Substitutions in a minibinder against an SprT family protein

Our target is an SprT family protein from Paludifilum halophilum.

Target sequence: MDEGALQAWVEEISLRDFKRPFRHRACLNRRLRTTGGRYFLSDHRIEVSHRHLEQLGKEVMVGVIRHELCHYHLHLQGKGYRHRDTDFKKLLAEVKGLRHTPPLPGSQRKERPYRYLLLCRSCGQKAYRKKRMDVGGSWS

Starting minibinder: MKKLTEKQAKELEKLLRELIEASERHPGEETKVPAFKLKARLDGKWREYTFYPSKNQEVLDAKDDFSDYLFEHLDPDLIPDDFGPGLYIIIDLD

Every structure here, and every gain, loss or neutral effect, is a computational estimate rather than a measurement.

We begin with the starting minibinder as our template and make E18K+D61N+S67K+Y88K. The predicted effect is strongly negative. In the template, E18 on the first helix forms a salt bridge with target R84, and D61 on the second pairs with target K89 and R99. Binder S67 has no stable partner, while Y88 hydrogen-bonds to a target strand through its backbone. The mutant cannot be placed reliably. Removing acids from a basic surface is a plausible cause, but we cannot single out any substitution.

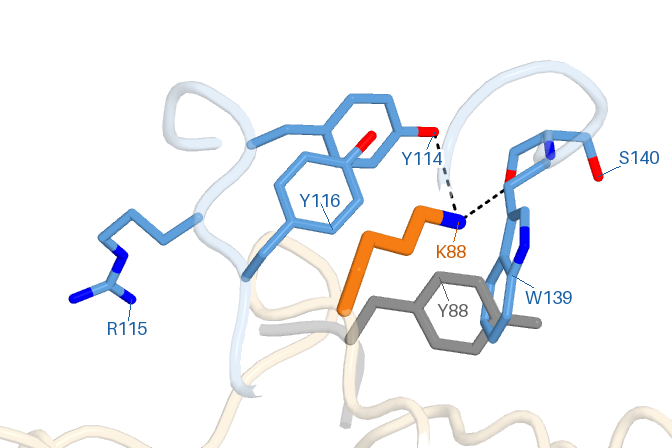
Binder substitution Y88K near target Y114, R115 and Y116, with the old side chain gray, the new one orange and target residues blue. Only one of the repeated predictions is pictured each time, with dashes for its possible hydrogen bonds; only those that persist from model to model count as bonds in the text.

E72L, on the binder's second helix, gives a predicted loss. The glutamate rests against target F40 and L41 and hydrogen-bonds to L41 and S42. Leucine keeps L41 and reaches target Y39 and Y81, but gives up F40 and those hydrogen bonds. The binder's first helix also loses its salt bridges to target R82 and R84, so the cost may extend beyond this site.

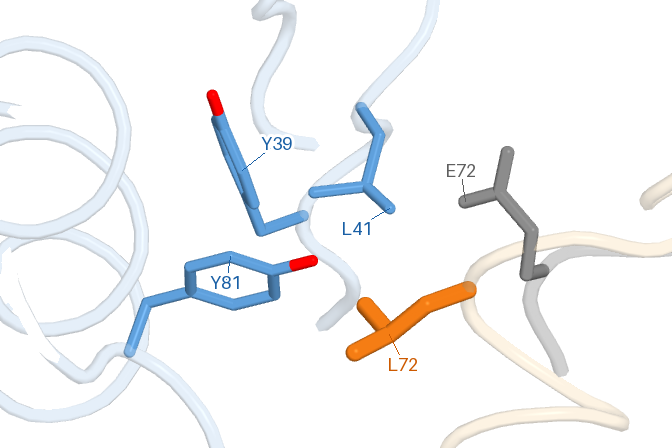
E72L with target Y39, L41 and Y81, the old binder overlaid on the new pose.

For K37G+F71S+I79L+G86K, we see a large predicted loss. K37, on the binder's first strand, originally hydrogen-bonds to target Y114, and F71, on the second helix, grazes target R38. In the following loop, I79 touches target L117 and G86 bonds to the backbone of target R115. No dependable complex emerges for the mutant. Moving glycines in and out could disturb the backbone, though the individual effects remain unresolved.

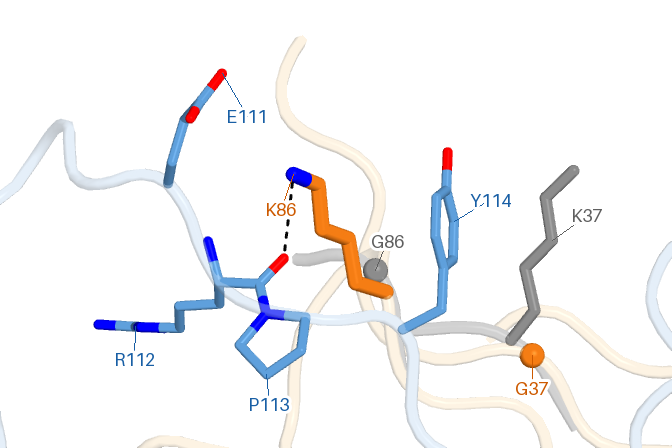
G86K+K37G beside target E111, R112, P113 and Y114.

Now take E18D, on the first helix. The result is a predicted gain, and this mutant becomes the template. Aspartate is one methylene shorter than glutamate, yet it keeps both the packing and the salt bridge with target R84. A shorter acid may sacrifice less freedom when it pairs, but the contacts themselves do not explain the improvement.

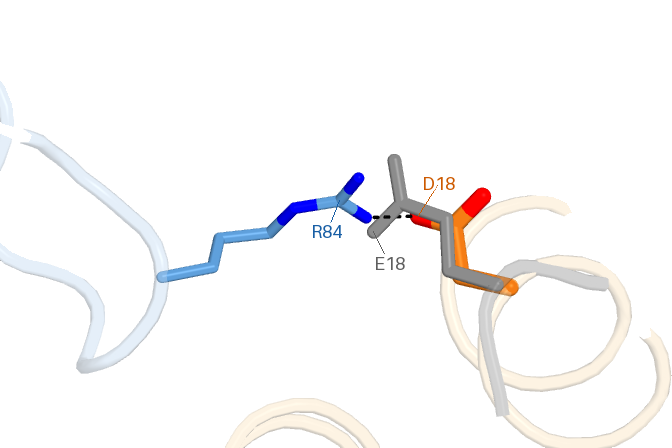
E18D next to target R84.

P80D, in the loop after the second helix, has a strongly negative predicted effect. Neither side chain does more than brush the target. Nearby, however, binder G84 and P85 lose their backbone hydrogen bonds to target R115, and E72 leaves target F40, while binder L78 and I79 pick up contacts. Proline restricts the backbone, so its value may lie in shaping the loop for its neighbors.

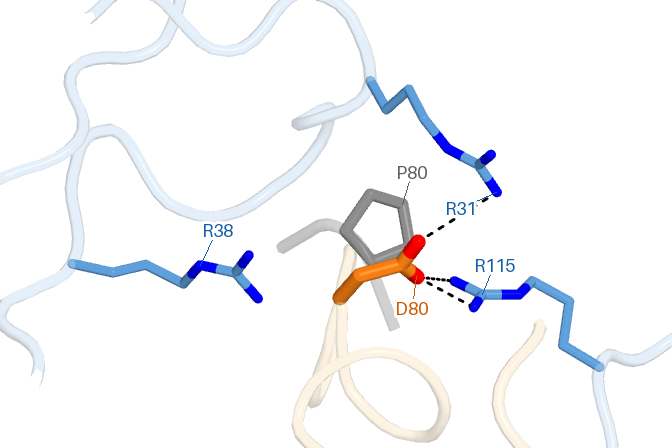
P80D with target R31, R38 and R115, the old binder overlaid on the new pose.

With L70M, on the second helix, the predicted loss is large. The leucine only skims target L117 and L119, yet the methionine mutant has no reliable placement. Such light contact does not account for the result. Perhaps branched leucine supports the binder's own packing better than flexible methionine does.

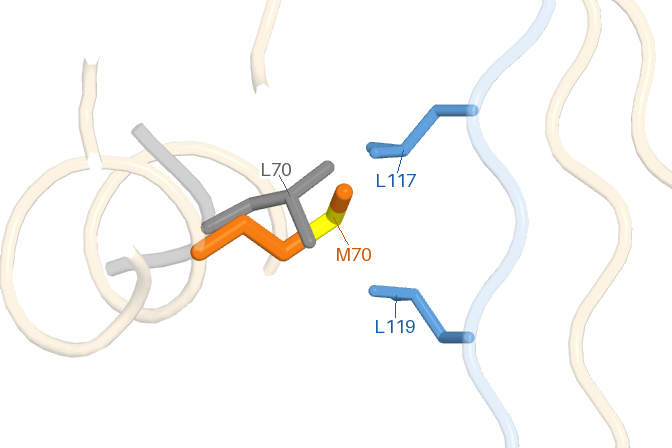
L70M near target L117 and L119.

Q57N shortens an amide side chain on the same helix, and the predicted effect is negative. Glutamine hydrogen-bonds to target H100, whereas asparagine makes no lasting contact, probably because it falls short. Binder V33 and P34 also lose their contacts with the target stretch from R109 to E111.

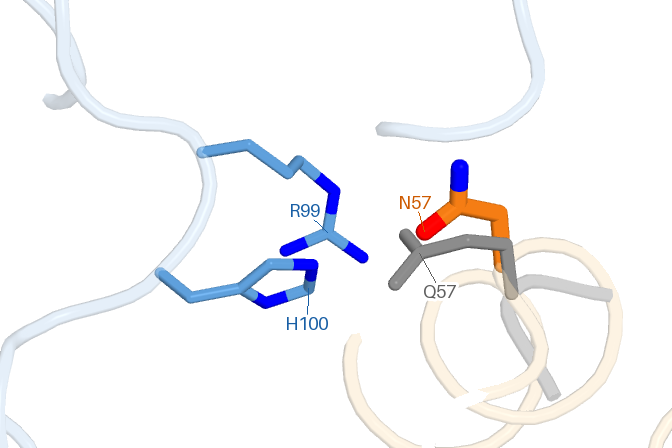
Q57N beside target R99 and H100.

Next comes Y88K alone, on the third strand. It brings a predicted gain and joins E18D in the template. Lysine preserves the backbone hydrogen bonds to target R115 and L117 and, like tyrosine, lies against target Y114 and Y116. Strand pairing uses the main chain, and lysine's long hydrocarbon stem can rest on aromatic rings, which may be why it fits. The gain itself is unexplained, since binder V33 and K37 actually lose contacts. Our first mutant also contained Y88K, so its loss probably came from the other substitutions or from the combination.

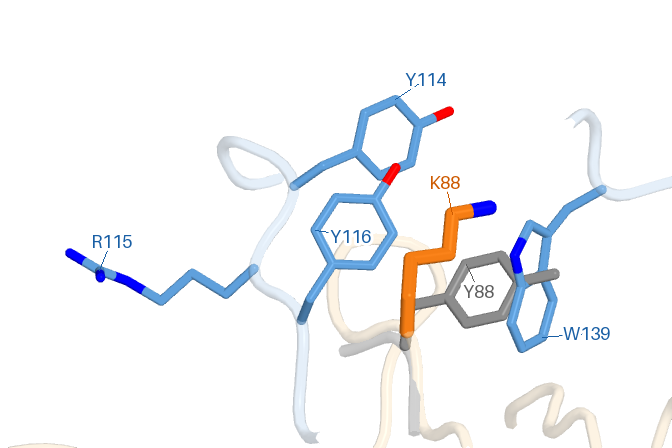
Y88K among target Y114, R115, Y116 and W139.

P34E, in a loop ahead of the first strand, produces a large predicted loss. The proline's backbone hydrogen-bonds to target R109, while glutamate finds no steady partner. New contacts from binder F71 and P76 to target R38 and F40 do not compensate. Here too, proline may be holding a loop in a useful shape.

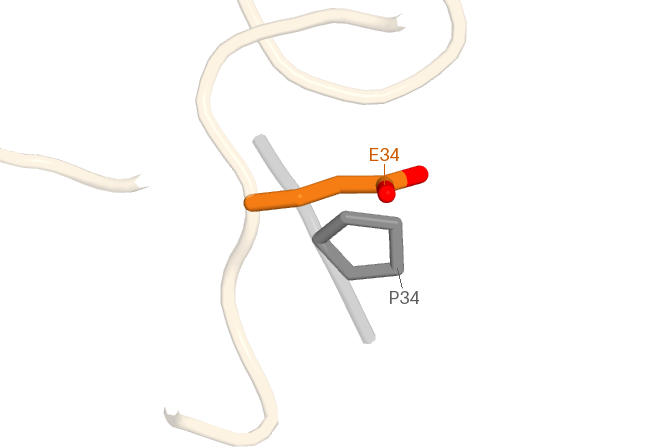
P34E, with no target residue near enough to be drawn.

Back on the second helix, E72Q is predicted to be essentially neutral, and the template keeps its glutamate. Glutamine loses the hydrogen bonds to target L41 and S42, but stays against F40 and adds R38. Those bonds therefore seem dispensable. Compared with leucine at this position, glutamine may benefit from staying polar or from retaining target F40.

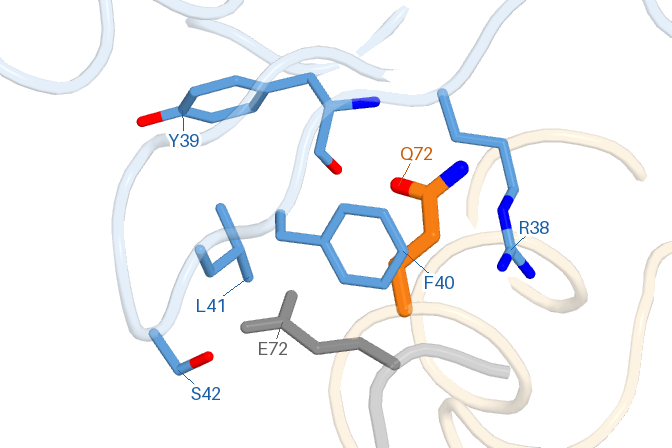
E72Q with target R38, Y39, F40, L41 and S42.

L60Q, also on the second helix, comes out strongly negative in the prediction. Leucine sits against target H100, with its backbone hydrogen-bonded to target R99. Glutamine keeps only the H100 contact. The binder shifts, gaining some contacts along this helix while its first helix loses salt bridges to target R82 and R84. We can infer that leucine helps seat both helices.

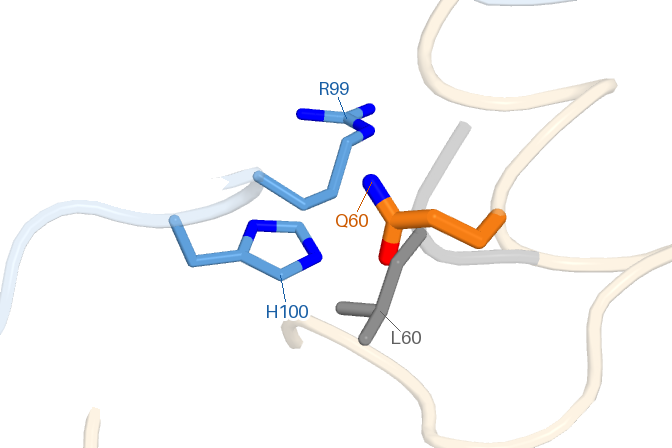
L60Q beside target R99 and H100.

Consider K3R+L42I+K63R+Y69A. The predicted effect is positive, and all four substitutions enter the template. Near the binder's N-terminus, K3 touches target C123; arginine keeps that contact, adds S122 and hydrogen-bonds to its backbone. Binder positions 42, on the first strand, and 63, on the second helix, have no stable target contact before or after. Y69A trims a side chain on that helix that only grazes the target. Elsewhere, binder L4 gains target R121 and F71 gains target R38, while K2 loses its backbone pairing. Arginine's new bond is a tempting explanation, but no mutant isolates it.

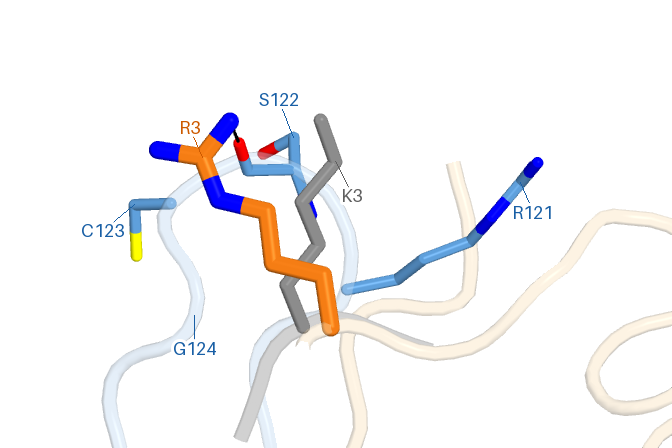
K3R with target R121, S122, C123 and G124, the old binder overlaid on the new pose.

L60F puts an aromatic ring on the second helix and leads to a large predicted loss. Leucine nestles against target H100, but with phenylalanine no trustworthy complex is found. Since polar glutamine and bulky phenylalanine both fare poorly, this position seems to need a hydrophobic side chain of about leucine's size and shape.

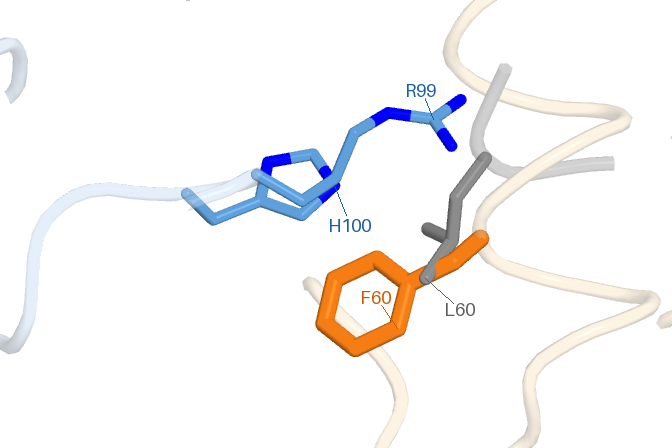
L60F beside target R99 and H100.

At D81E, in the loop before the third strand, the predicted effect is strongly negative. Aspartate forms salt bridges with target R33 and R129 and pairs with the backbone of R33. Glutamate loses all of these and touches target T35 instead, while binder D82 leaves target T34. The charge is unchanged, so the extra length probably upsets the loop's fit.

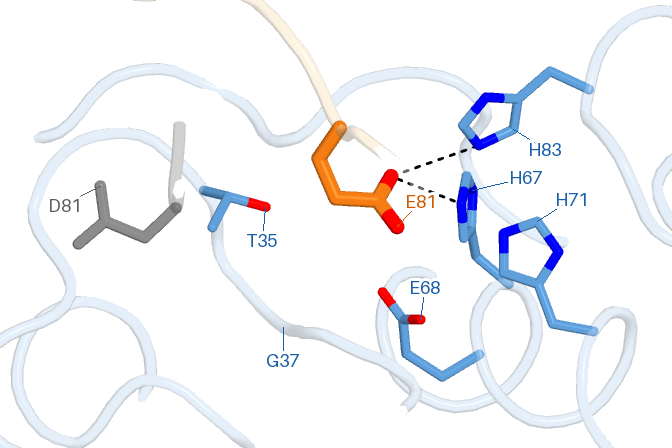
D81E with target T35, G37, H67, E68, H71 and H83, the old binder overlaid on the new pose.

D61Q, on the second helix, carries a large predicted loss. Aspartate lies against target H83 and R84 and bridges to K89 and R99. Neutral glutamine cannot form those salt bridges, and the mutant's position on the target becomes uncertain. A need for negative charge here would also fit the earlier mutant containing D61N, although glutamine adds length as well.

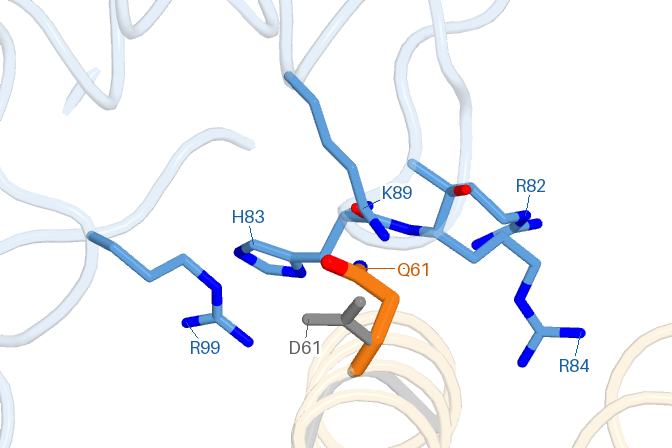
D61Q with target R82, H83, R84, K89 and R99, the mutant overlaid on the template's pose.

E72K reverses a charge on the second helix, and the prediction is a large loss. Lysine retains only target L41, losing F40 and the hydrogen bonds, and binder F71 comes away from target R38. Positive charge may be unwelcome so near that arginine. Notice that both unfavorable substitutions at this position give up target F40, while the neutral one keeps it.

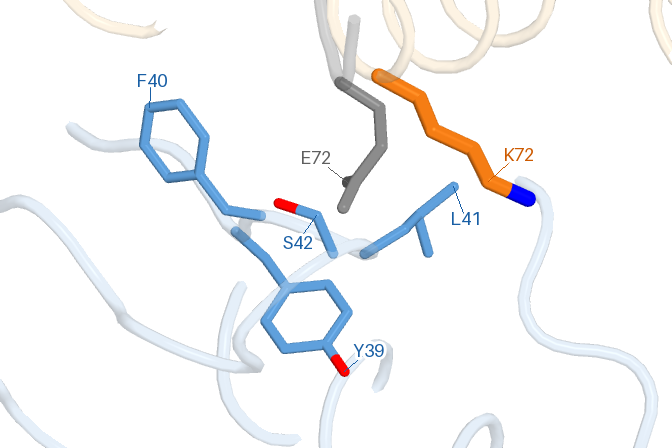
E72K with target Y39, F40, L41 and S42.

D65E lengthens an acid on the same helix, with a strongly negative predicted effect. Aspartate fits against target R82, H83 and R84, hydrogen-bonding to the backbone of H83 and R84 and to the H83 side chain, and forming a salt bridge with R84. Glutamate merely touches R84, and the binder shifts. Hydrogen bonds demand precise distances, so the longer side chain probably carries its carboxylate out of position.

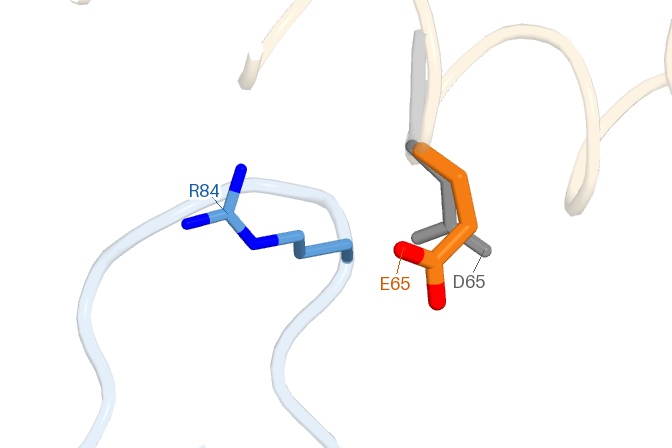
D65E with target R84, the old binder overlaid on the new pose.

The best design is thus K3R+E18D+L42I+K63R+Y69A+Y88K, a large predicted gain over the start, with a confidently modelled interface.

Final sequence: MKRLTEKQAKELEKLLRDLIEASERHPGEETKVPAFKLKARIDGKWREYTFYPSKNQEVLDARDDFSDALFEHLDPDLIPDDFGPGLKIIIDLD

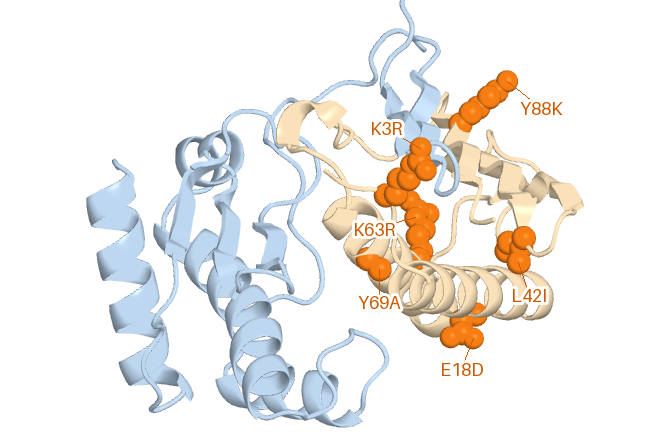
The final complex, with the target pale blue, the binder pale orange and side chains that differ from the start as orange spheres.

So what does this target want? The predictions favor short acids facing its basic surface: binder D18 at target R84, D61 at K89 and R99, D65 at H83 and R84, and D81 at R33 and R129. They favor a binder strand whose positions 88, 90 and 92 pair with the target backbone from R115 to R121, with lysine preferred over tyrosine at 88. They also favor binder Q57 and L60 beside target H100, and glutamate or glutamine at binder position 72 against target F40.

On the binder, the predictions argue against lengthening D65 or D81, neutralizing D61, or placing leucine or lysine at 72. They also favor keeping P34, L70 and P80, which may matter more for the binder's own shape than their modest contacts suggest.